User: The target is an SMc04008-like domain-containing protein from Alphaproteobacteria, possibly just one domain of it.

Target sequence: MTPEIDDKTAAAAFRRLIKHLQHRTDAQNVDLMGLAGFCRNCLGDWVSEASSGTLDREAARHAVYGMPYAEFKARYQQPATAEQLARMDASVAKNRHREELLDEALDESFPASDPPSMTEPGSKD

Starting minibinder, 67 residues: PPYYPGDVHYYYLRDRLERALERVRENPEKPARRRRLRRLLRKFEEEAKEEGLPDDELVARAKRALQ

Backbone model:
Amino acid sequence: MTPEIDDKTAAAAFRRLIKHLQHRTDAQNVDLMGLAGFCRNCLGDWVSEASSGTLDREAARHAVYGMPYAEFKARYQQPATAEQLARMDASVAKNRHREELLDEALDESFPASDPPSMTEPGSKD
Amino acid sequence: PPYYPGDVHYYYLRDRLERALERVRENPEKPARRRRLRRLLRKFEEEAKEEGLPDDELVARAKRALQ
Repeated sequence: MTPEIDDKTAAAAFRRLIKHLQHRTDAQNVDLMGLAGFCRNCLGDWVSEASSGTLDREAARHAVYGMPYAEFKARYQQPATAEQLARMDASVAKNRHREELLDEALDESFPASDPPSMTEPGSKD
Repeated sequence: PPYYPGDVHYYYLRDRLERALERVRENPEKPARRRRLRRLLRKFEEEAKEEGLPDDELVARAKRALQ
């Protein structure tokens, strides 16, 4: 049986993760994408989506980077090499199947307009 | 295809958008697939504008699929 991680623990661990990534300015987003199929901007998207849009795209990115994204890009982001892009392409291809399954399940679980954020979670399909 | 200096999120969103378009074409009557395609199209256009990138034919294809 897989142990459960409660919301408070997950939030604390996530905050530690983004602080770690904020420190690792040497880790380019293309390298993260090539290794694990996501980058800091992916985390920003996940934060914004989990907030139901309360944090817009820029605010979510600011939280993940610890600074405005444009500043991080100007200071630390470097051009990708052909080798880095090739590894990213292969990694993204691995994401396609899983992303389709996850997205299909999420879209089929929620109504067309918006999910009820103030009601019982997961009480109806 | 041209490579960005340092930010590959546009390319990732493009791949997701292309896949979402394929899924709408496979089942055009499924509202969840159309909602996802609209959402990804919006995100992709925002990213392309921020990066100053030229028009992409995928955008026109997605818009035609959504009518």

Where does the binder sit?

Reply: On a mostly helical site. Binder helix 1 meets the target loop around Gln77 and Pro79, helix 2 lies against Val30, Met33, Met88 and Val92, and helix 3 faces charged residues including Arg57, Arg61 and Asp107. All structures and outcomes here come from computation, not from an assay. Substituted residues are the binder's, their contact partners are the target's, and the parent is the best design so far.

User: Take Arg33 to His, Glu46 to Tyr and Glu50 to Arg, in helix 3. Arg33 has no steady contact, Glu46 grazes Arg57, and Glu50 salt-bridges Arg57 near Glu58. Would this improve on the parent?

Reply: No, it is a predicted setback, with no reliable pose. Removing two acids beside Arg57 and adding a positive charge may be responsible, but the substitutions are not separated.

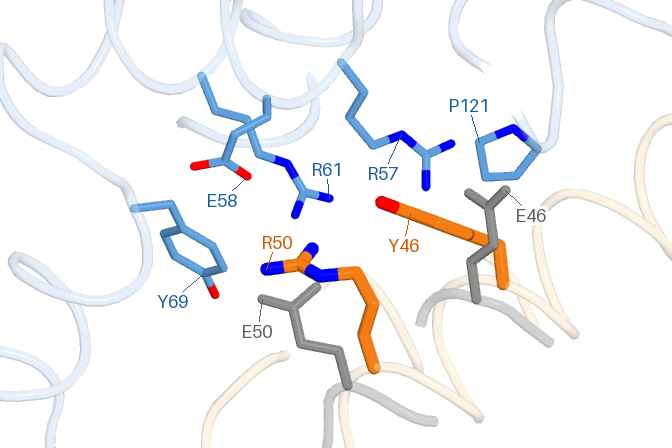
Glu50 to Arg and Glu46 to Tyr near target Arg57, Glu58 and Arg61, with old side chains gray, new ones orange and target residues blue. Only one of the repeated predictions is pictured each time, with dashes for its possible hydrogen bonds; a bond that most other predictions lack is treated as absent in the text.

User: In helix 1, Tyr3 rests on Leu85 and Pro5 on Pro79. How do Tyr3 to Leu and Pro5 to Met alter the interaction?

Reply: The predicted interaction is essentially unaltered. Leu3 only brushes Ala80 and Leu85, and Met5 brushes Gln77, so the original packing seems to contribute little.

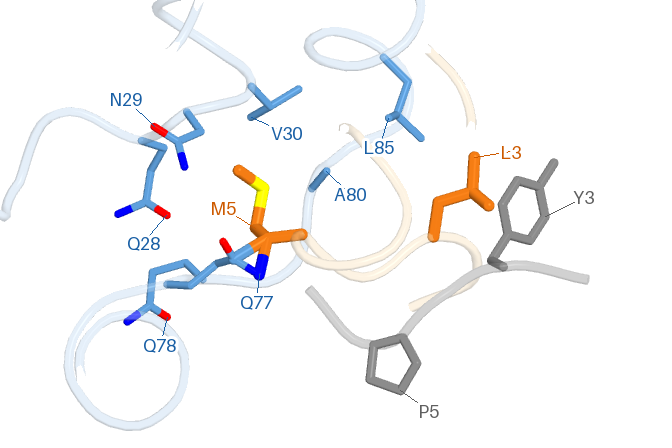
Pro5 to Met and Tyr3 to Leu near target Gln77, Ala80 and Leu85, with the old binder overlaid on the new pose.

User: In helix 2, His9 packs against Asn41 and Cys42 and hydrogen-bonds to Asp45, while Arg19 lies against Arg96. Do His9 to Tyr and Arg19 to Phe strengthen or weaken the complex?

Reply: They are predicted to strengthen it, and both carry forward. Tyr9 keeps the histidine's contacts, and Phe19 packs on Arg96 and His97. The pose shifts, and binder Arg35 gains a salt bridge to Asp107. Relieving repulsion from Arg96 plausibly helps, though Tyr9 may contribute too.

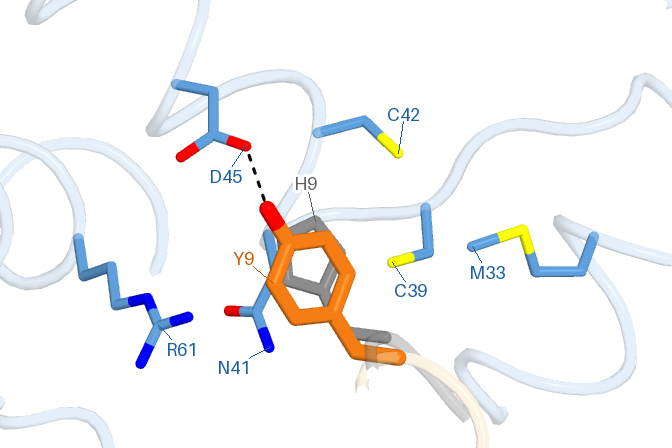
His9 to Tyr beside target Asn41, Cys42 and Asp45.

User: Next come Gly6 to Asp, Asp7 to Asn, Val8 to Ile and Phe19 to Tyr. Gly6 makes a backbone hydrogen bond with Gln77, which the loop residue Asp7 grazes. Val8 touches Asn29, Val30 and Met88, and Phe19 touches Arg96 and His97. Is this a gain-of-binding design?

Reply: Yes, it gains predicted binding and becomes the parent. Asp6 keeps the backbone bond, Asn7 has no steady partner, and Ile8 meets the same residues with more hydrophobic bulk. Tyr19 adds a hydrogen bond to His97 and packing on Glu100, while binder Pro5 gains a backbone bond with Ala80. Better filling and extra hydrogen bonds could both matter.

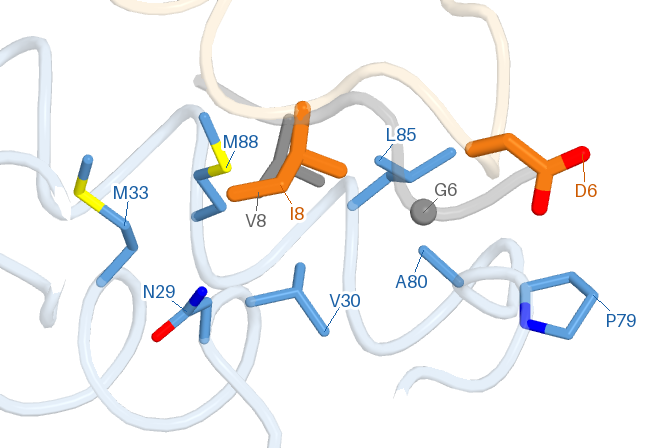
Val8 to Ile and Gly6 to Asp near target Asn29, Val30, Pro79 and Met88.

User: Tyr3 now lacks a steady contact, and Asp6 has its backbone bond to Gln77. Should I expect Tyr3 to Leu and Asp6 to Asn to leave binding intact or change it?

Reply: Predicted binding stays about the same, so the parent stands. Leu3 reaches Leu85, and Asn6 trades the bond for packing on Pro79. These small changes may offset each other.

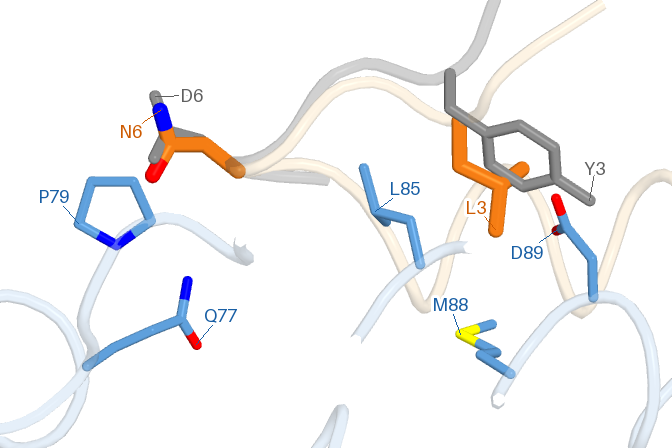
Asp6 to Asn and Tyr3 to Leu near target Gln77, Pro79 and Leu85.

User: Asp15, in helix 2, touches Val92 and salt-bridges Arg96. Would Asp15 to Leu improve on the parent?

Reply: Yes, it is a predicted improvement and carries forward. Leu15 packs on Asp89 and Val92, and a nonpolar side chain probably suits Val92 better than a carboxylate does. The pose also shifts: binder Asp6 and Asn7 gain hydrogen bonds to Lys73, and binder Tyr19 leaves His97.

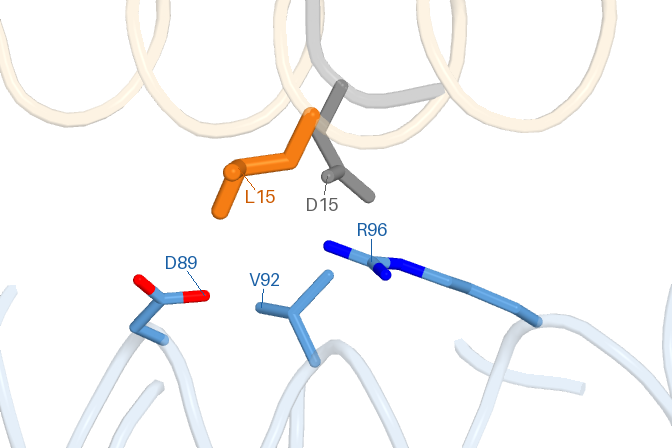
Asp15 to Leu beside target Asp89, Val92 and Arg96.

User: Tyr9 now lies against Cys39 and Asn41 and hydrogen-bonds to Asp45. How does Tyr9 to Gln alter the interaction?

Reply: The predicted interaction is diminished. Gln9 packs on and hydrogen-bonds to Asn41 but loses Cys39 and Asp45, and helix 1 loses its backbone bonds to Ala80 and Lys73. A flexible amide apparently cannot replace a ring that reaches Asp45.

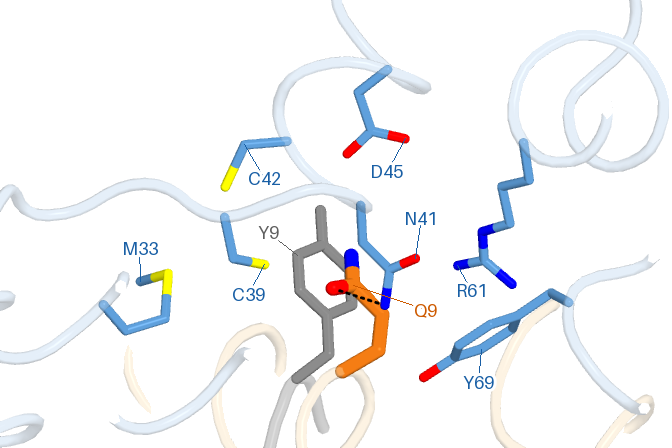
Tyr9 to Gln beside target Cys39, Asn41 and Asp45.

User: Glu50 rests on Arg57, and its helix 3 neighbor Glu51 salt-bridges Lys73. Do Glu50 to Arg and Glu51 to Arg strengthen or weaken the complex?

Reply: They weaken the modelled complex greatly. The binder adopts a different pose, with Arg51 paired to Asp45 and Arg50 skimming Glu104. The basic patch probably repels the reversed charges.

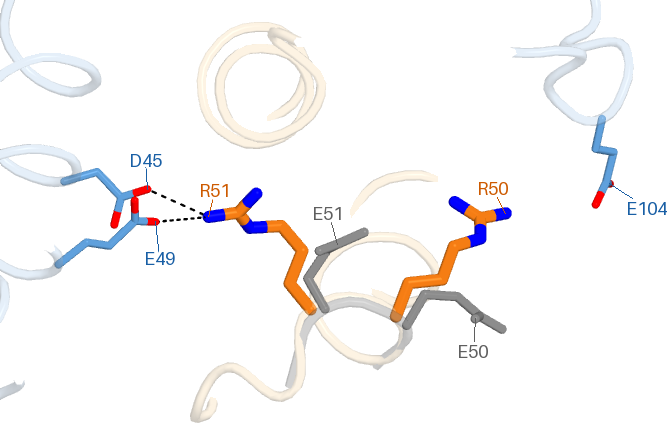
Glu51 to Arg and Glu50 to Arg near target Asp45, Glu49 and Glu104, with the old binder overlaid on the new pose.

User: Consider Leu15 to Phe, Pro31 to Ile, Arg35 to Ile and Glu47 to Ala. Leu15 touches Asp89 and Val92. In helix 3, Pro31 has no steady partner, Arg35 pairs with Asp107, and Glu47 with Arg57 and Arg61. Does this design gain binding?

Reply: No, it loses a great deal of predicted binding, and no trustworthy pose emerges. Removing the side chains behind three salt bridges is a plausible cause, but no single substitution can be blamed.

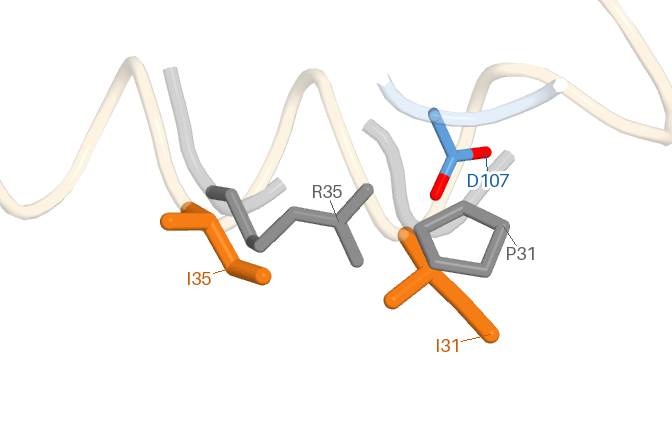
Arg35 to Ile and Pro31 to Ile near target Asp107, with the variant overlaid on the parent's pose.

User: Tyr4, in helix 1, grazes Leu85. Arg16, in helix 2, pairs with Glu99, and Glu47 with Arg57 and Arg61. Should Tyr4 to Phe, Arg16 to Glu and Glu47 to Asp leave binding intact or change it?

Reply: They change predicted binding for the worse. Phe4 has no steady contact, and Asp47 keeps both bridges. Glu16 loses Glu99 and only brushes Val92 and Arg96, making that charge reversal the likeliest cause.

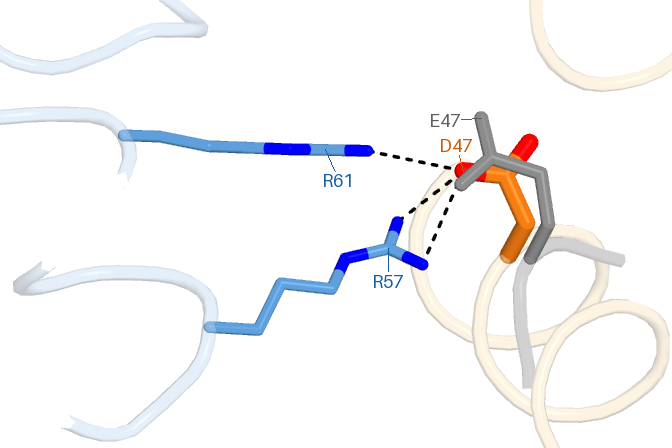
Glu47 to Asp beside target Arg57 and Arg61.

User: Asn7, in the loop before helix 2, hydrogen-bonds to Lys73. Would Asn7 to Glu improve on the parent?

Reply: No, it is a predicted setback. Glu7 forms a salt bridge with Lys73, but binder Asp6 loses its backbone bond to that lysine and binder Ile8 leaves Asn29. The longer side chain may disturb the local fit.

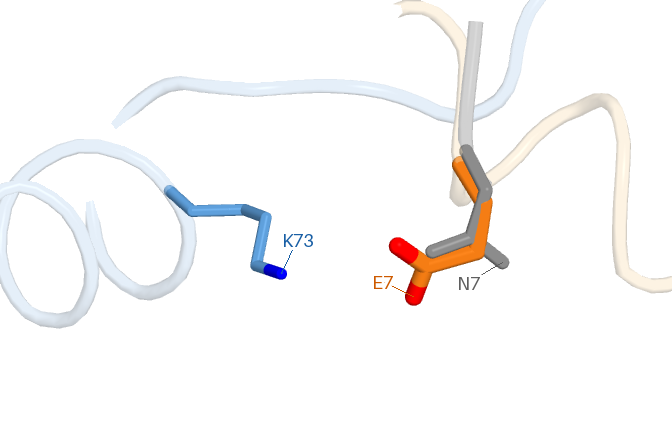
Asn7 to Glu beside target Lys73.

User: Pro5 packs on Pro79 and Ala80, with a backbone bond to the latter. Arg23, in helix 2, pairs with Glu100. How do Pro5 to Ala and Arg23 to Tyr alter the interaction?

Reply: The predicted interaction is about the same, and neither is kept. Ala5 retains the Ala80 bond, which needs no particular side chain. Tyr23 packs on Arg96 and Glu100 and hydrogen-bonds to Arg96, perhaps compensating for the lost bridge.

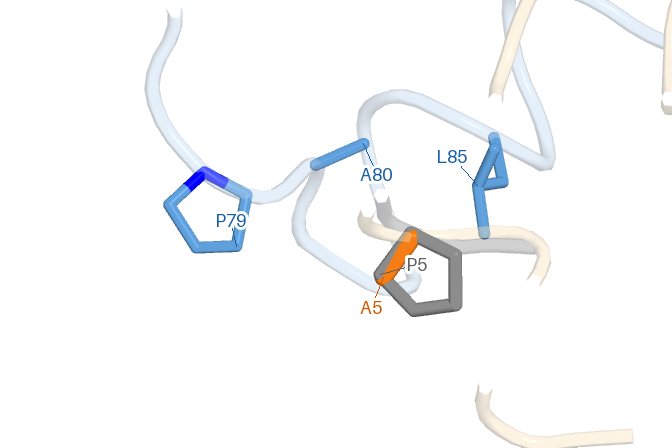
Pro5 to Ala beside target Pro79, Ala80 and Leu85.

User: Leu15 touches Asp89 and Val92. In helix 3, Ala32 touches Glu104 and Asp107, and Glu47 bridges Arg57 and Arg61. Do Leu15 to Arg, Ala32 to Glu and Glu47 to Tyr strengthen or weaken the complex?

Reply: They are predicted to weaken it severely. Arg15 pairs with Asp89 but leaves Val92, Glu32 puts a negative charge beside Glu104, and Tyr47 merely packs on Arg57. Lost packing, repulsion and broken bridges could all contribute.

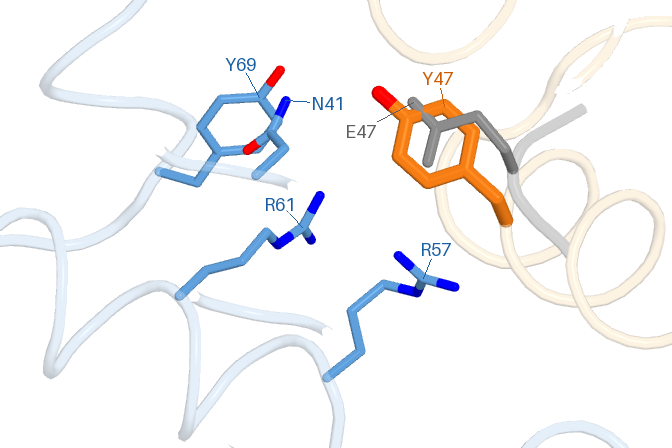
Glu47 to Tyr near target Arg57, Arg61 and Tyr69.

User: Now take Asn7 to Val, Leu15 to Glu, Arg16 to Pro and Arg36 to Pro. Asn7 bonds to Lys73, Leu15 touches Asp89 and Val92, Arg16 pairs with Glu99, and Arg36 with Glu99 and Asp103. Is this a gain-of-binding design?

Reply: No, predicted binding falls sharply, with no dependable pose. Prolines within helices 2 and 3 probably distort them while removing salt bridges, and Glu15 would put an acid near Asp89.

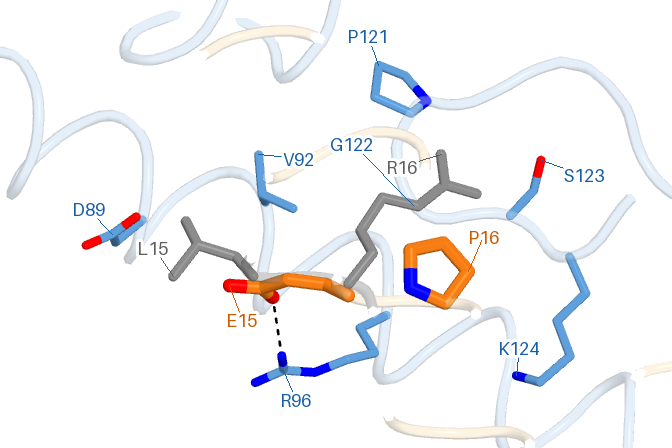
Leu15 to Glu and Arg16 to Pro near target Asp89, Val92 and Arg96.

User: Glu47 bridges Arg57 and Arg61. Should Glu47 to Asp alone leave binding intact or change it?

Reply: It leaves predicted binding intact, and the parent stays. Asp47 holds both bridges, so charge seems to matter more than length. This suggests the earlier loss involving Asp47 comes from Glu16 or Phe4.

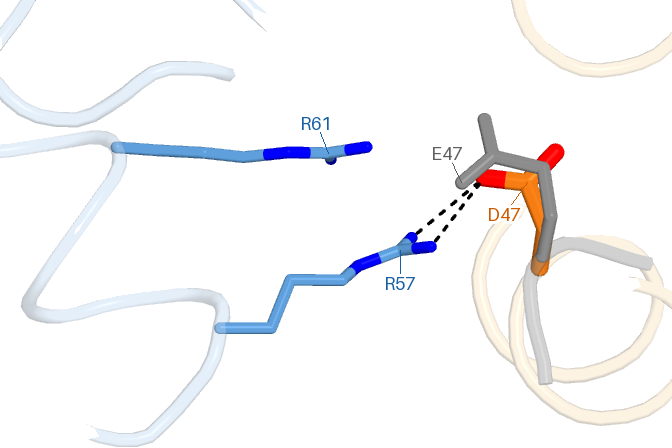
Glu47 to Asp, on its own, beside target Arg57 and Arg61.

User: Tyr9 touches Cys39 and Asn41 and bonds to Asp45, Leu15 touches Asp89 and Val92, and Tyr19 touches Arg96. Would Tyr9 to Phe, Leu15 to Phe and Tyr19 to Phe improve on the parent?

Reply: No, they are a predicted setback. Phe9 packs on Met33, Cys39, Asn41 and Cys42 but cannot hydrogen-bond to Asp45. Phe15 keeps only Val92, and Phe19 touches Arg96 and Glu100. The missing hydroxyl at position 9 may matter, as may the extra bulk at 15.

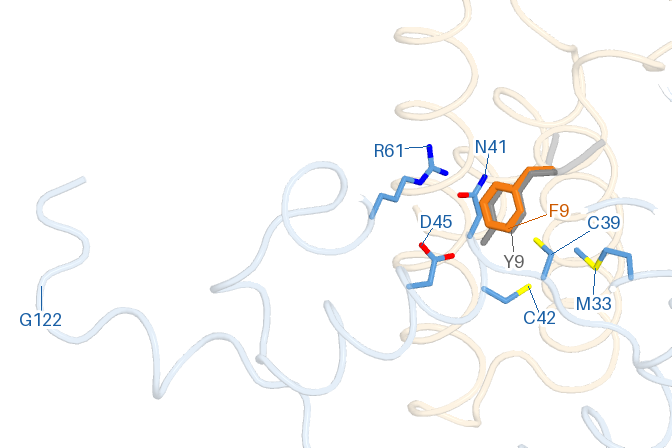
Tyr9 to Phe beside target Met33, Cys39, Asn41, Cys42 and Asp45.

User: Pro5 sits on Pro79 and Ala80, with its backbone bond to Ala80, and Glu50 rests on Arg57. How do Pro5 to Arg and Glu50 to Leu alter the interaction?

Reply: The predicted interaction is enhanced, giving a new parent. Arg5 keeps the proline's contacts, Leu50 packs on Arg57 and Glu58, and binder Tyr9 adds packing on Cys42 and Asp45. Leucine may suit the aliphatic parts of Arg57 and Glu58 without repelling the acid, though neither substitution is isolated.

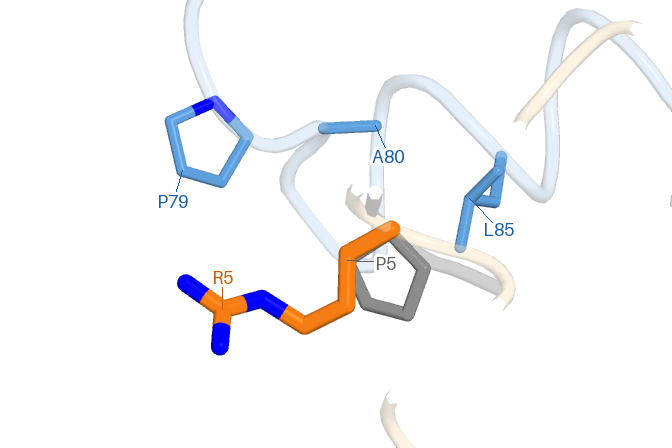
Pro5 to Arg beside target Pro79, Ala80 and Leu85.

User: Tyr19 touches Arg96 and Glu100, Ala32 touches Asp107, and Glu47 bridges Arg57 and Arg61. Do Tyr19 to Trp, Ala32 to His and Glu47 to Asp strengthen or weaken the complex?

Reply: They are predicted to strengthen it, and all are kept. Trp19 spreads over Val92, Ala93 and Arg96, His32 packs on Leu106, and Asp47 retains its bridges. Binder Glu22 also gains a bridge to Arg96. Since Asp47 alone is neutral in an earlier parent, the new ring packing is the likelier source.

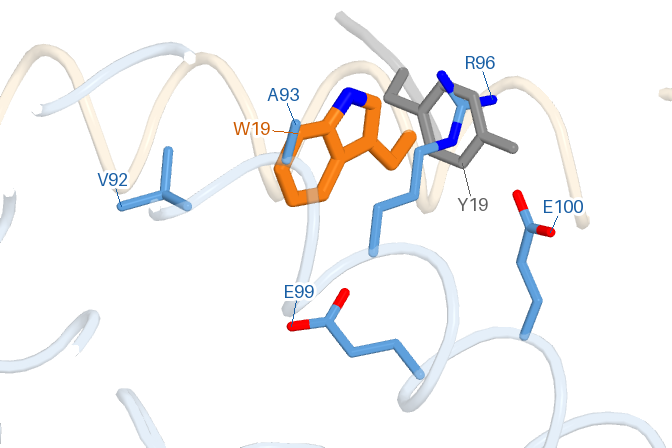
Tyr19 to Trp beside target Val92, Ala93 and Arg96.

User: Which design is best overall, and what does this target want?

Reply: That last design, whose modelled interface is confident and whose predicted binding is far better than the start's.

Final sequence: PPYYRDNIYYYYLRLRLEWALERVRENPEKPHRRRRLRRLLRKFEEDAKLEGLPDDELVARAKRALQ

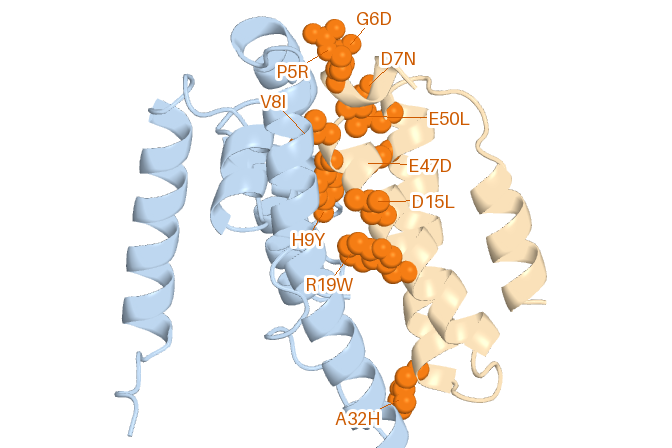
The final complex, with the target pale blue, the binder pale orange and side chains that differ from the start as orange spheres.

The predictions favor a helix 2 rich in nonpolar and aromatic side chains: Ile8 against Val30 and Met88, Tyr9 reaching Asp45, Tyr12 on Met33 and Val92, and a large ring at 19 beside Arg96. Leucine is preferred to aspartate at 15, although its direct contacts fade in the final model.

Around this core, they favor matched charges: binder Arg16 and Arg36 for target Glu99, either acid at 47 for Arg57 and Arg61, and Glu51 for Lys73, which also bonds with binder Asn7. Binder position 50 accommodates leucine, and positions 3 and 5 tolerate variety.

They disfavor Gln9 and Glu7 individually. From combined substitutions, they also argue against arginines at 50 and 51, losing the acid at 47, an acid at 16 or 32, and prolines inside the contacting helices.